Antibody side chains at a helix end of a Morella rubra protein

The end of a helix poses a mixed chemical problem: exposed backbone groups need hydrogen-bond partners, while small residues offer little to grasp. At this site on the Bet v I/Major latex protein domain-containing protein from Morella rubra, such a surface lay beside hydrophobic side chains and several lysines. The binder was an antibody Fv.

Target sequence: MAQLGKLQLKVAIKSPADKFFGFFKNNMTRFVQIFPEYFKSVEILGGGVEIEEGSVVSSRSTPMTAKAKFGDVDSESRSMTFTVIDGDILKLYKTFKANLQVTGSGYANWVIEYEKVNDSAPDPEIYKDMSAKVSKGVDAYLTGA

Starting design: VH: QVQLQESGAELVRPGASVKLSCKASGYTSTDDNANWVKQRPGQGLEWIGNIFTYDDDTNYNQKFKDKATLTVDKSSNTAYIQLSSPTSEDSAVYYCTRHDDGLSYWGQGTTLTVSA VL: DIQLTQSPALMSASPGEKVTMTCSASSSLFFIYWYQQKPRSSPKPWIYLTSNLASGVPARFSGSGSGTSYSLTISSMEAEDAATYYCQQLSDYPLTFGGGTKLELK

The predicted pose of the binder on its target:
């Protein structure tokens, strides 16, 4: 279906896999300091996160919001899923979720699965690009590189 | 508050291996990296390399890979740099640095003088 | 290697003047760090993550920029601000510093 879609990316990282995964699990509020152009605010809500997008993600005049629930957290395989449950992003996508898996071989693997509300909604390439930049920036923050 | 205490000034003859130390205290995290930075008199700053304290993984600036060996002693929380076959070009102040919560902390520097 | 070019290499300012110095990168960065160094002293962290002041840094300092272009600004020069300022990138190995901007009191 043209409305259902999947985006994937693989990002090489230098930081230890457990430390990288732990950053997403425990330290997402730092995103505002590291990526102010992508994240205007990040708030941790028991079992989830609430995000207001920064100016770079908001190609229009109005920033978008997303509230996501953490799911399928598996520390052994370093995998977790962010499932959007509320926010302005749901005006474009009926469903939107992102899975992160961090391999011991030094990769952050992202899978974004979505269903558009209609054919006018764009493919979420901006969120794939954001995931890539966030991964590289977190890696630099953790390693000093 | 993180504090980095470096070993005292050294005067060595060319070719005499030297090992400098940097002891960290006040740390709240055990998973960091120790960095070493060189500054020759009146010159800028050069990154030599780092070592991750949890697994001893090292990354070197290619310029220094045959000059410097980085190690760490976790029990004393002390990082070391060993300089092989020093020459007058190795005369410099050597700083250790570590990160905590996005901030870098710097030792006071160790002056190494390699005599002619 | 990512090269950082600081401009100017040397500048002077009178008390009360606004000071701006720049750091340009050969490749896009996520953020930049700034250090202040006075003679016979270690570099001190001054600005981290592009725009955040380190502890004890006066509010007259600010940092800004993105991509390949970054700046440090002093809104009103004070005598104690005379120093050499270095920028540093942490985006790729080898970690690199700019050549420094020496700021003198006029």
């Amino acid at each position: 279906m043209a409305q259902l879609g999947k985006l994937q990316l693989k990002v090489a990282i230098k930081s230890p896999a457990d430390k990288f995964f732990g950053f997403f699990k425990n330290n997402m509020t730092r995103f505002v300091q590291i990526f102010p152009e992508y994240f205007k605010s990040v708030e941790i809500l028991g079992g989830g996160v609430e995000i207001e997008e920064g100016s770079v993600v908001s190609s229009r005049s109005t920033p978008m919001t997303a509230k996501a629930k953490f799911g399928d957290v598996d520390s052994e395989s370093r995998s977790m899923t962010f499932t959007v449950i509320d926010g302005d992003i749901l005006k474009l996508y009926k469903t939107f979720k992102a899975n992160l898996q961090v391999t011991g071989s030094g990769y952050a693997n992202w899978v974004i699965e979505y269903e558009k509300v209609n054919d006018s909604a764009p493919d979420p390439e901006i969120y794939k690009d954001m995931s890539a930049k966030v991964s590289k920036g977190v890696d630099a923050y953790l390693t000093g590189a | 508050q993180v504090q980095l205490q470096e070993s005292g000034a050294e005067l060595v003859r060319p070719g005499a291996s030297v090992k400098l130390s940097c002891k960290a205290s006040g740390y709240t995290s055990t998973d960091d990296n120790a960095n070493w930075v060189k500054q020759r008199p009146g010159q800028g700053l050069e990154w030599i390399g780092n070592i991750f304290t949890y697994d001893d993984d090292t990354n070197y600036n290619q310029k220094f890979k045959d000059k410097a060996t980085l190690t760490v002693d976790k029990s004393s929380n002390t990082a070391y740099i060993q300089l092989s076959s020093p020459t007058s070009e190795d005369s410099a102040v050597y700083y250790c640095t570590r990160h905590d919560d996005g901030l870098s902390y710097w030792g006071q520097g160790t002056t190494l003088t390699v005599s002619a | 290697d990512i090269q950082l070019t600081q401009s100017p290499a040397l500048m002077s300012a009178s008390p009360g003047e606004k000071v701006t110095m720049t750091c340009s990168a050969s490749s896009s960065l996520f953020f930049i760090y700034w250090y202040q160094q006075k003679p016979r002293s270690s570099p001190k962290p001054w600005i981290y993550l592009t725009s955040n002041l380190a502890s004890g840094v006066p509010a007259r300092f600010s940092g800004s920029g993105s991509g390949t272009s970054y700046s440090l600004t002093i809104s009103s020069m004070e005598a104690e601000d005379a120093a050499t300022y270095y920028c540093q990138q942490l985006s790729d190995y080898p970690l690199t510093f700019g050549g420094g901007t020496k700021l003198e009191l006029k």

All structures were modeled, and each verdict on binding is a prediction from the modeled interface, not a measurement. HC and LC mark the binder's heavy and light chains, each numbered sequentially, and residues without a prefix belong to the target.

Design 1. The swaps LC L90F and LC Y93H altered CDR-L3, where the leucine had rested on G144 and the tyrosine on K14 and A145. Predicted affinity fell sharply relative to the start. No reliable pose emerged, so contacts could not explain the loss, and both swaps were dropped.

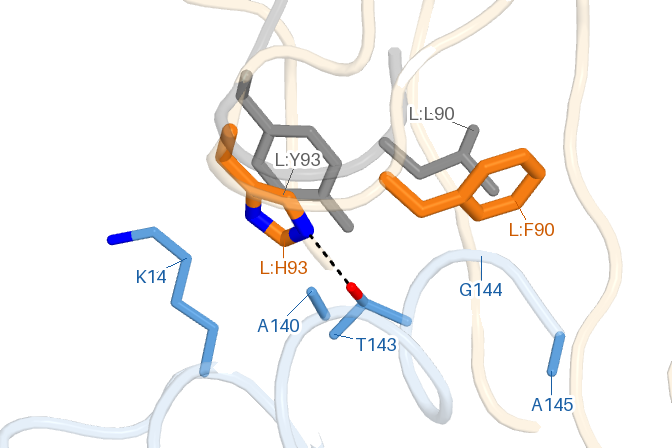
LC L90F and LC Y93H near target K14, G144 and A145, with old side chains gray, new ones orange and target residues blue. These views use one predicted model apiece and draw its polar contacts as dashes; some don't hold up in repeat predictions, and the text doesn't count them.

Design 2. HC N33Y replaced a CDR-H1 asparagine hydrogen-bonded to the T143 backbone, and LC L90Y replaced the leucine against G144. This form was predicted to grip far less tightly than the start. Its placement was also uncertain. Both designs had put a ring at LC 90, hinting at limited room there, though neither tested that swap alone.

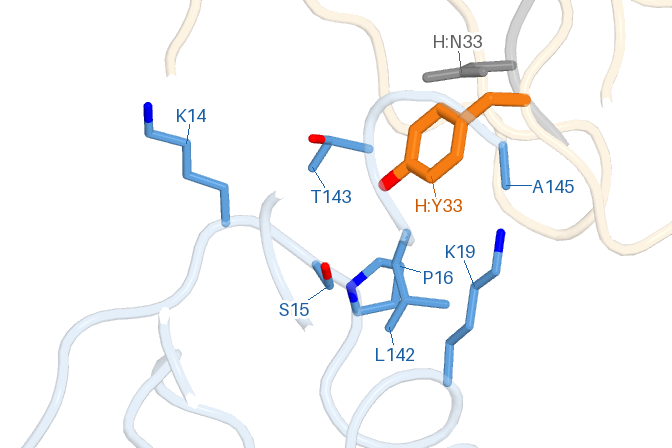
HC N33Y near target L142, T143 and A145.

Design 3. HC F52Y added a hydroxyl to a CDR-H2 ring lying on T143, while LC L49I reshaped a CDR-L2 side chain touching Q33, I34 and Y141. According to the prediction, the pair made the binder better than the start at holding the target, and both were kept. HC Y52 met P16 and hydrogen-bonded to the L142 backbone, and LC I49 retained Q33 and Y141. HC N33 and HC N50 also gained bonds to the target backbone, so better pairing of those exposed groups may have helped.

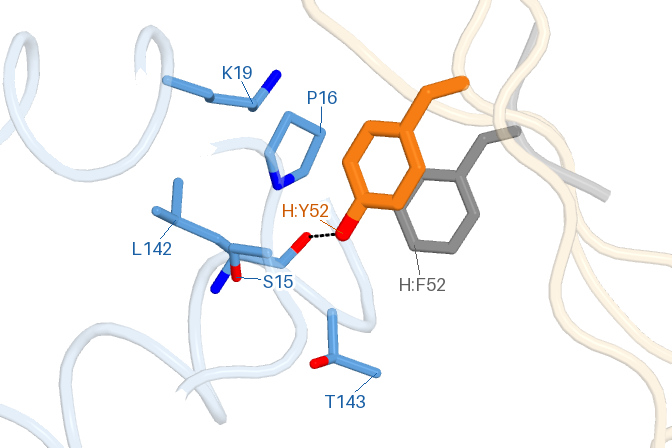
HC F52Y near target P16, L142 and T143.

Design 4. LC L90K and LC Y93S replaced the leucine on G144 and the tyrosine, which by then lay against K14 and T143. Computed affinity rose relative to the best design so far, and both swaps were carried forward. LC K90 still touched G144, but LC S93 had no lasting contact. The binder shifted, bringing HC D31 onto P16 and HC Y52 onto K14 and T143, while HC N33 and HC N50 lost their recently gained bonds. A flexible lysine and a small serine perhaps gave it room to settle.

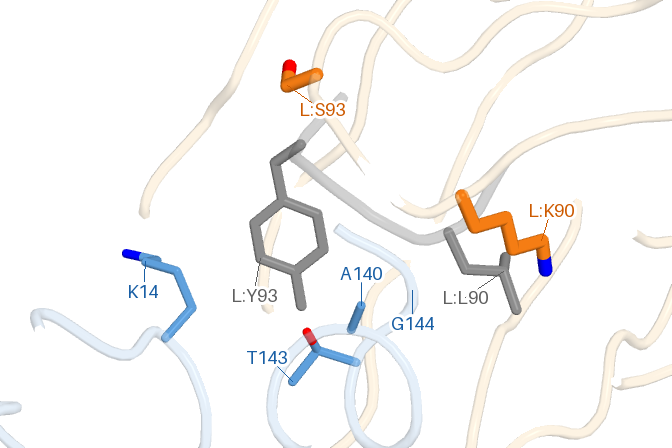
LC L90K and LC Y93S near target K14, T143 and G144.

Design 5. HC N33E changed the asparagine bonded to the T143 backbone, and HC D55Y changed a CDR-H2 aspartate that grazed K14. The modeled binder gripped much less tightly than design 4. Yet HC E33 bonded to the G144 backbone, and HC Y55 spread over K14, S15, S105 and G106. Those added contacts did not explain the loss, though an acid close to backbone carbonyls may have been costly.

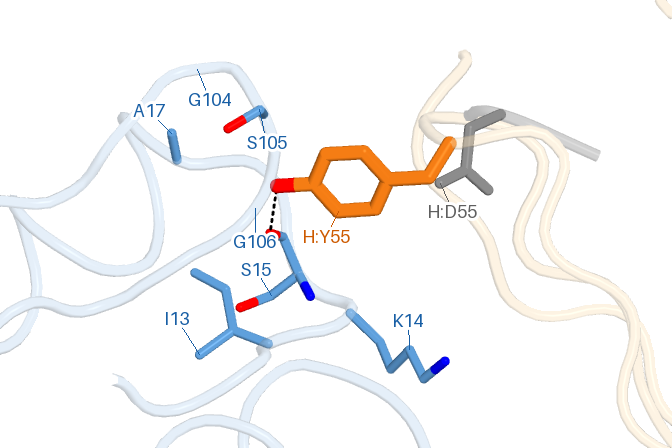
HC D55Y near target K14, S15, S105 and G106, with the old binder laid onto the new pose.

Design 6. HC D55N and HC D100N turned two acids into amides, the first at the edge of K14 and the second, in CDR-H3, salt-bridged to K19. The prediction made this binder better at holding the target, and it became the best design so far. HC N100 hydrogen-bonded to K19, HC N55 had no steady partner, and LC S66 gained a bond to E37, while HC D57 lost its salt bridge to K14. Amides shed water more cheaply than acids, which may have offset the lost ion pairs.

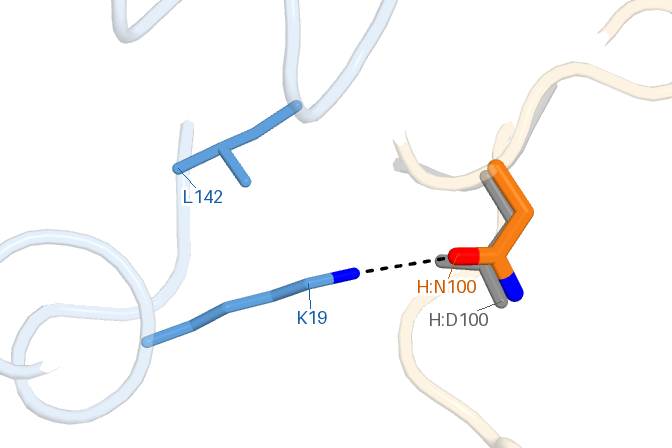
HC D100N near target K19 and L142.

Design 7. HC Y54L removed a CDR-H2 tyrosine that lay on P16 and bonded to the K14 backbone, and LC D92N changed a CDR-L3 residue just reaching A145. Predicted affinity stayed about level with design 6, which remained in place. HC L54 kept P16 but lost the bond, and LC N92 stayed peripheral. New bonds from HC N33 and HC N50 to the A145 backbone may have balanced losses here and elsewhere.

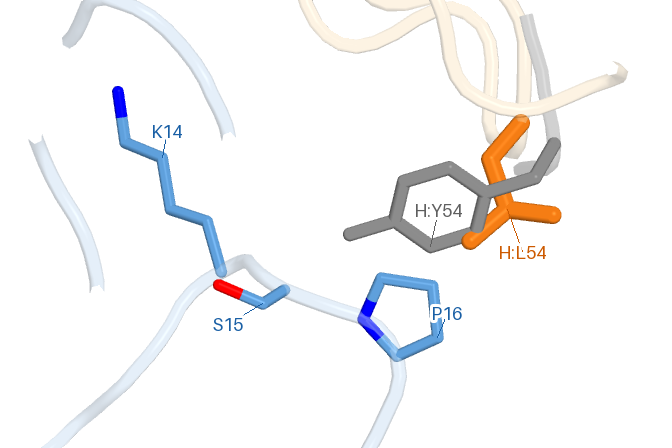
HC Y54L near target K14, S15 and P16.

Design 8. LC F30G removed a CDR-L1 ring covering F35, K133, K136 and G137, while LC L95V shortened a side chain skimming G144 and A145. This form was expected to grip far less tightly than design 6. LC G30 only brushed K133, LC V95 lost touch, and the binder shifted, breaking CDR-H3 bonds to K19 and Y141. The ring had probably braced the antibody against the helix.

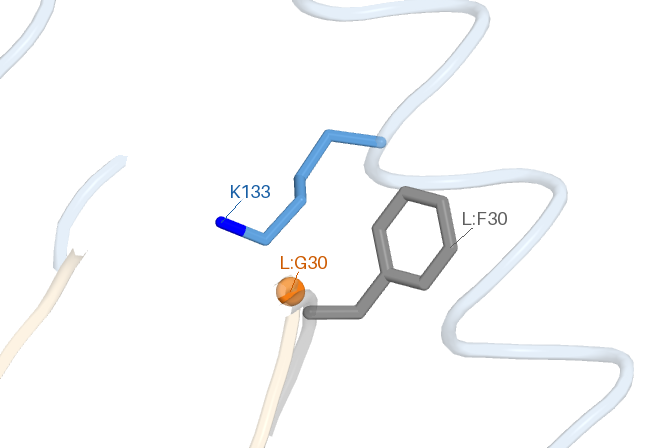
LC F30G near target K133, with the old binder laid onto the new pose.

Design 9. HC D31L replaced a CDR-H1 acid that touched P16 and salt-bridged to K19, and HC Y54R replaced the tyrosine at K14 and P16. According to the prediction, these made the binder far worse than design 6 at holding the target. No dependable pose was found. Removing an acid and adding a base near lysines could have caused repulsion, but that remained conjecture.

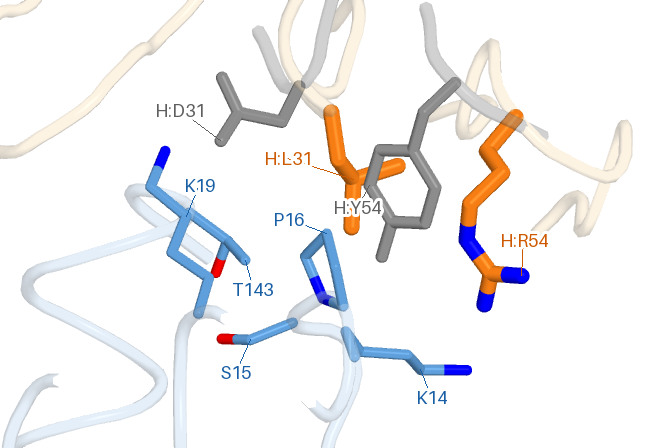
HC D31L and HC Y54R near target K14, P16 and K19.

Design 10. HC Y54W enlarged the ring at K14 and P16, and LC D92F replaced the acid just reaching A145. Modeled affinity rose over design 6, and both swaps were kept. HC W54 preserved the bond to the K14 backbone and lay against K14, P16 and T143, whereas LC F92 remained marginal. The broader ring was the likelier contributor, although it was not tested alone.

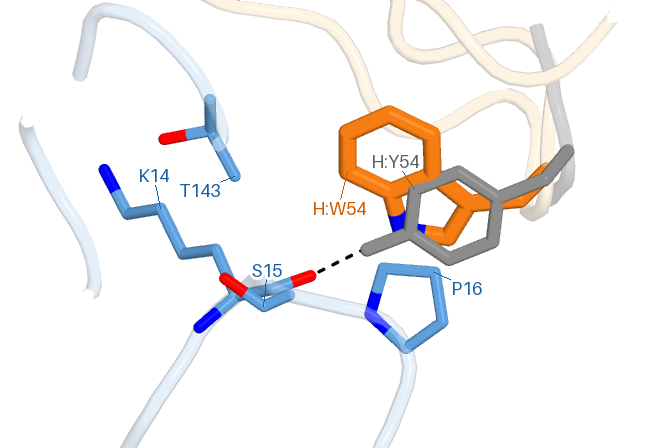
HC Y54W near target K14, P16 and T143.

Design 11. HC N33E again replaced the partner of the T143 backbone, now with LC S91L, where the CDR-L3 serine had lightly touched A140 and A145. The predicted grip was much looser than that of design 10. The binder could not be placed with confidence. A second loss with HC E33 cast suspicion on the acid without clearing the leucine.

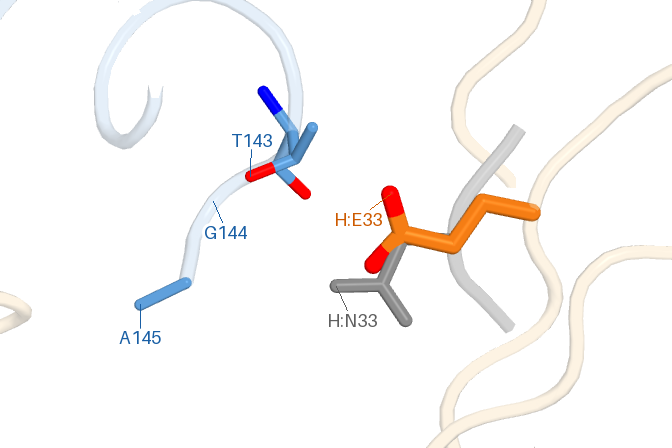
HC N33E near target T143, G144 and A145, with the variant laid onto the earlier design's pose.

Design 12. HC N59D altered a CDR-H2 residue with no regular target contact, and LC F30I replaced the ring on F35, K136 and G137. By the prediction, the binder became far worse than design 10 at holding the target. HC D59 stayed out of contact, and LC I30 reached only K136. As with glycine, lost coverage was a plausible cause, suggesting that hydrophobicity alone was not enough.

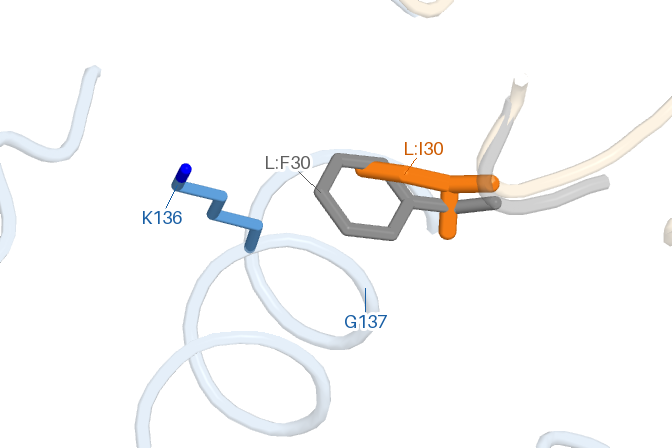
LC F30I near target K136 and G137, with the old binder laid onto the new pose.

Design 13. HC W54Y and LC I49L restored two starting residues, replacing the tryptophan on K14, P16 and T143 and the isoleucine on Y141. Computed affinity fell steeply from design 10. HC Y54 kept the backbone bond but missed T143, LC L49 still met Y141, and LC N52 lost its bond to Q33. This fitted a preference for tryptophan, though either swap could have mattered.

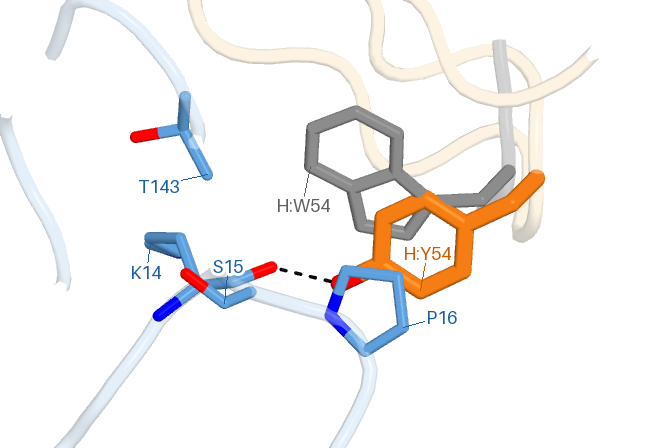
HC W54Y near target K14, S15, P16 and T143.

Design 14. HC N33L replaced the amide bonded to the T143 backbone, and LC Y48Q changed a framework residue without a steady target partner. This form was predicted to grip less tightly than design 10. HC L33 touched T143 without the bond, LC Q48 grazed Q33, and HC D101 lost its backbone bond to L142. Nonpolar contact apparently could not replace the amide's hydrogen bond.

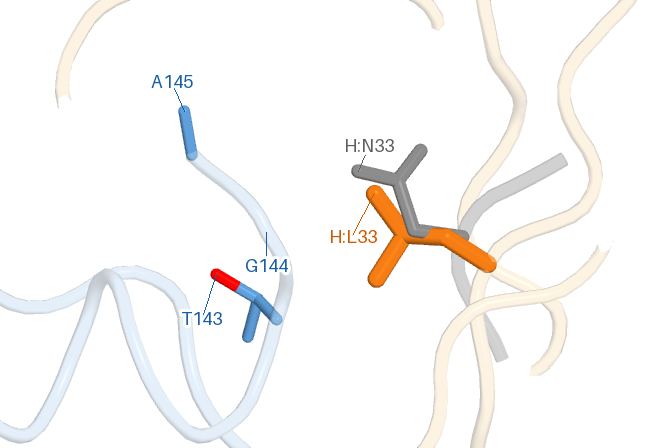
HC N33L near target T143, G144 and A145.

Design 10 was the best overall, with a confidently modeled interface and far better predicted binding than the start. It carried HC F52Y, HC Y54W, HC D55N and HC D100N, together with LC L49I, LC L90K, LC D92F and LC Y93S.

Final design: VH: QVQLQESGAELVRPGASVKLSCKASGYTSTDDNANWVKQRPGQGLEWIGNIYTWNDDTNYNQKFKDKATLTVDKSSNTAYIQLSSPTSEDSAVYYCTRHNDGLSYWGQGTTLTVSA VL: DIQLTQSPALMSASPGEKVTMTCSASSSLFFIYWYQQKPRSSPKPWIYITSNLASGVPARFSGSGSGTSYSLTISSMEAEDAATYYCQQKSFSPLTFGGGTKLELK

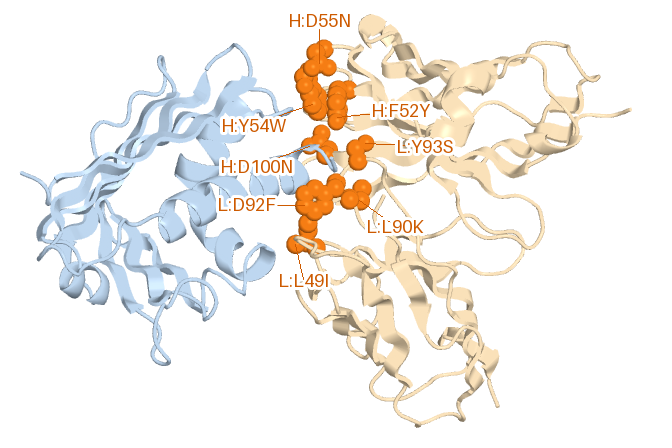
The final complex, with the target pale blue, the binder pale orange and side chains that differ from the start as orange spheres.

Because swaps came in pairs, preferences at single positions remained inferences. The predictions favored hydrogen-bond partners for the backbone from Y141 to A145, supplied by the HC N33 amide, HC Y52, HC H99 and the main chain of HC D101 and HC G102. They favored aromatic rings on either side, with HC W54 over K14 and P16, and LC F30 and LC F31 against the helical surface. Aliphatic LC I49 met Y141, flexible LC K90 met G144, and K19 paired with an amide at HC 100 and an acid at HC 101. They disfavored designs that replaced HC N33, shrank LC F30, put a ring at LC 90, or combined loss of the HC D31 acid with arginine at HC 54.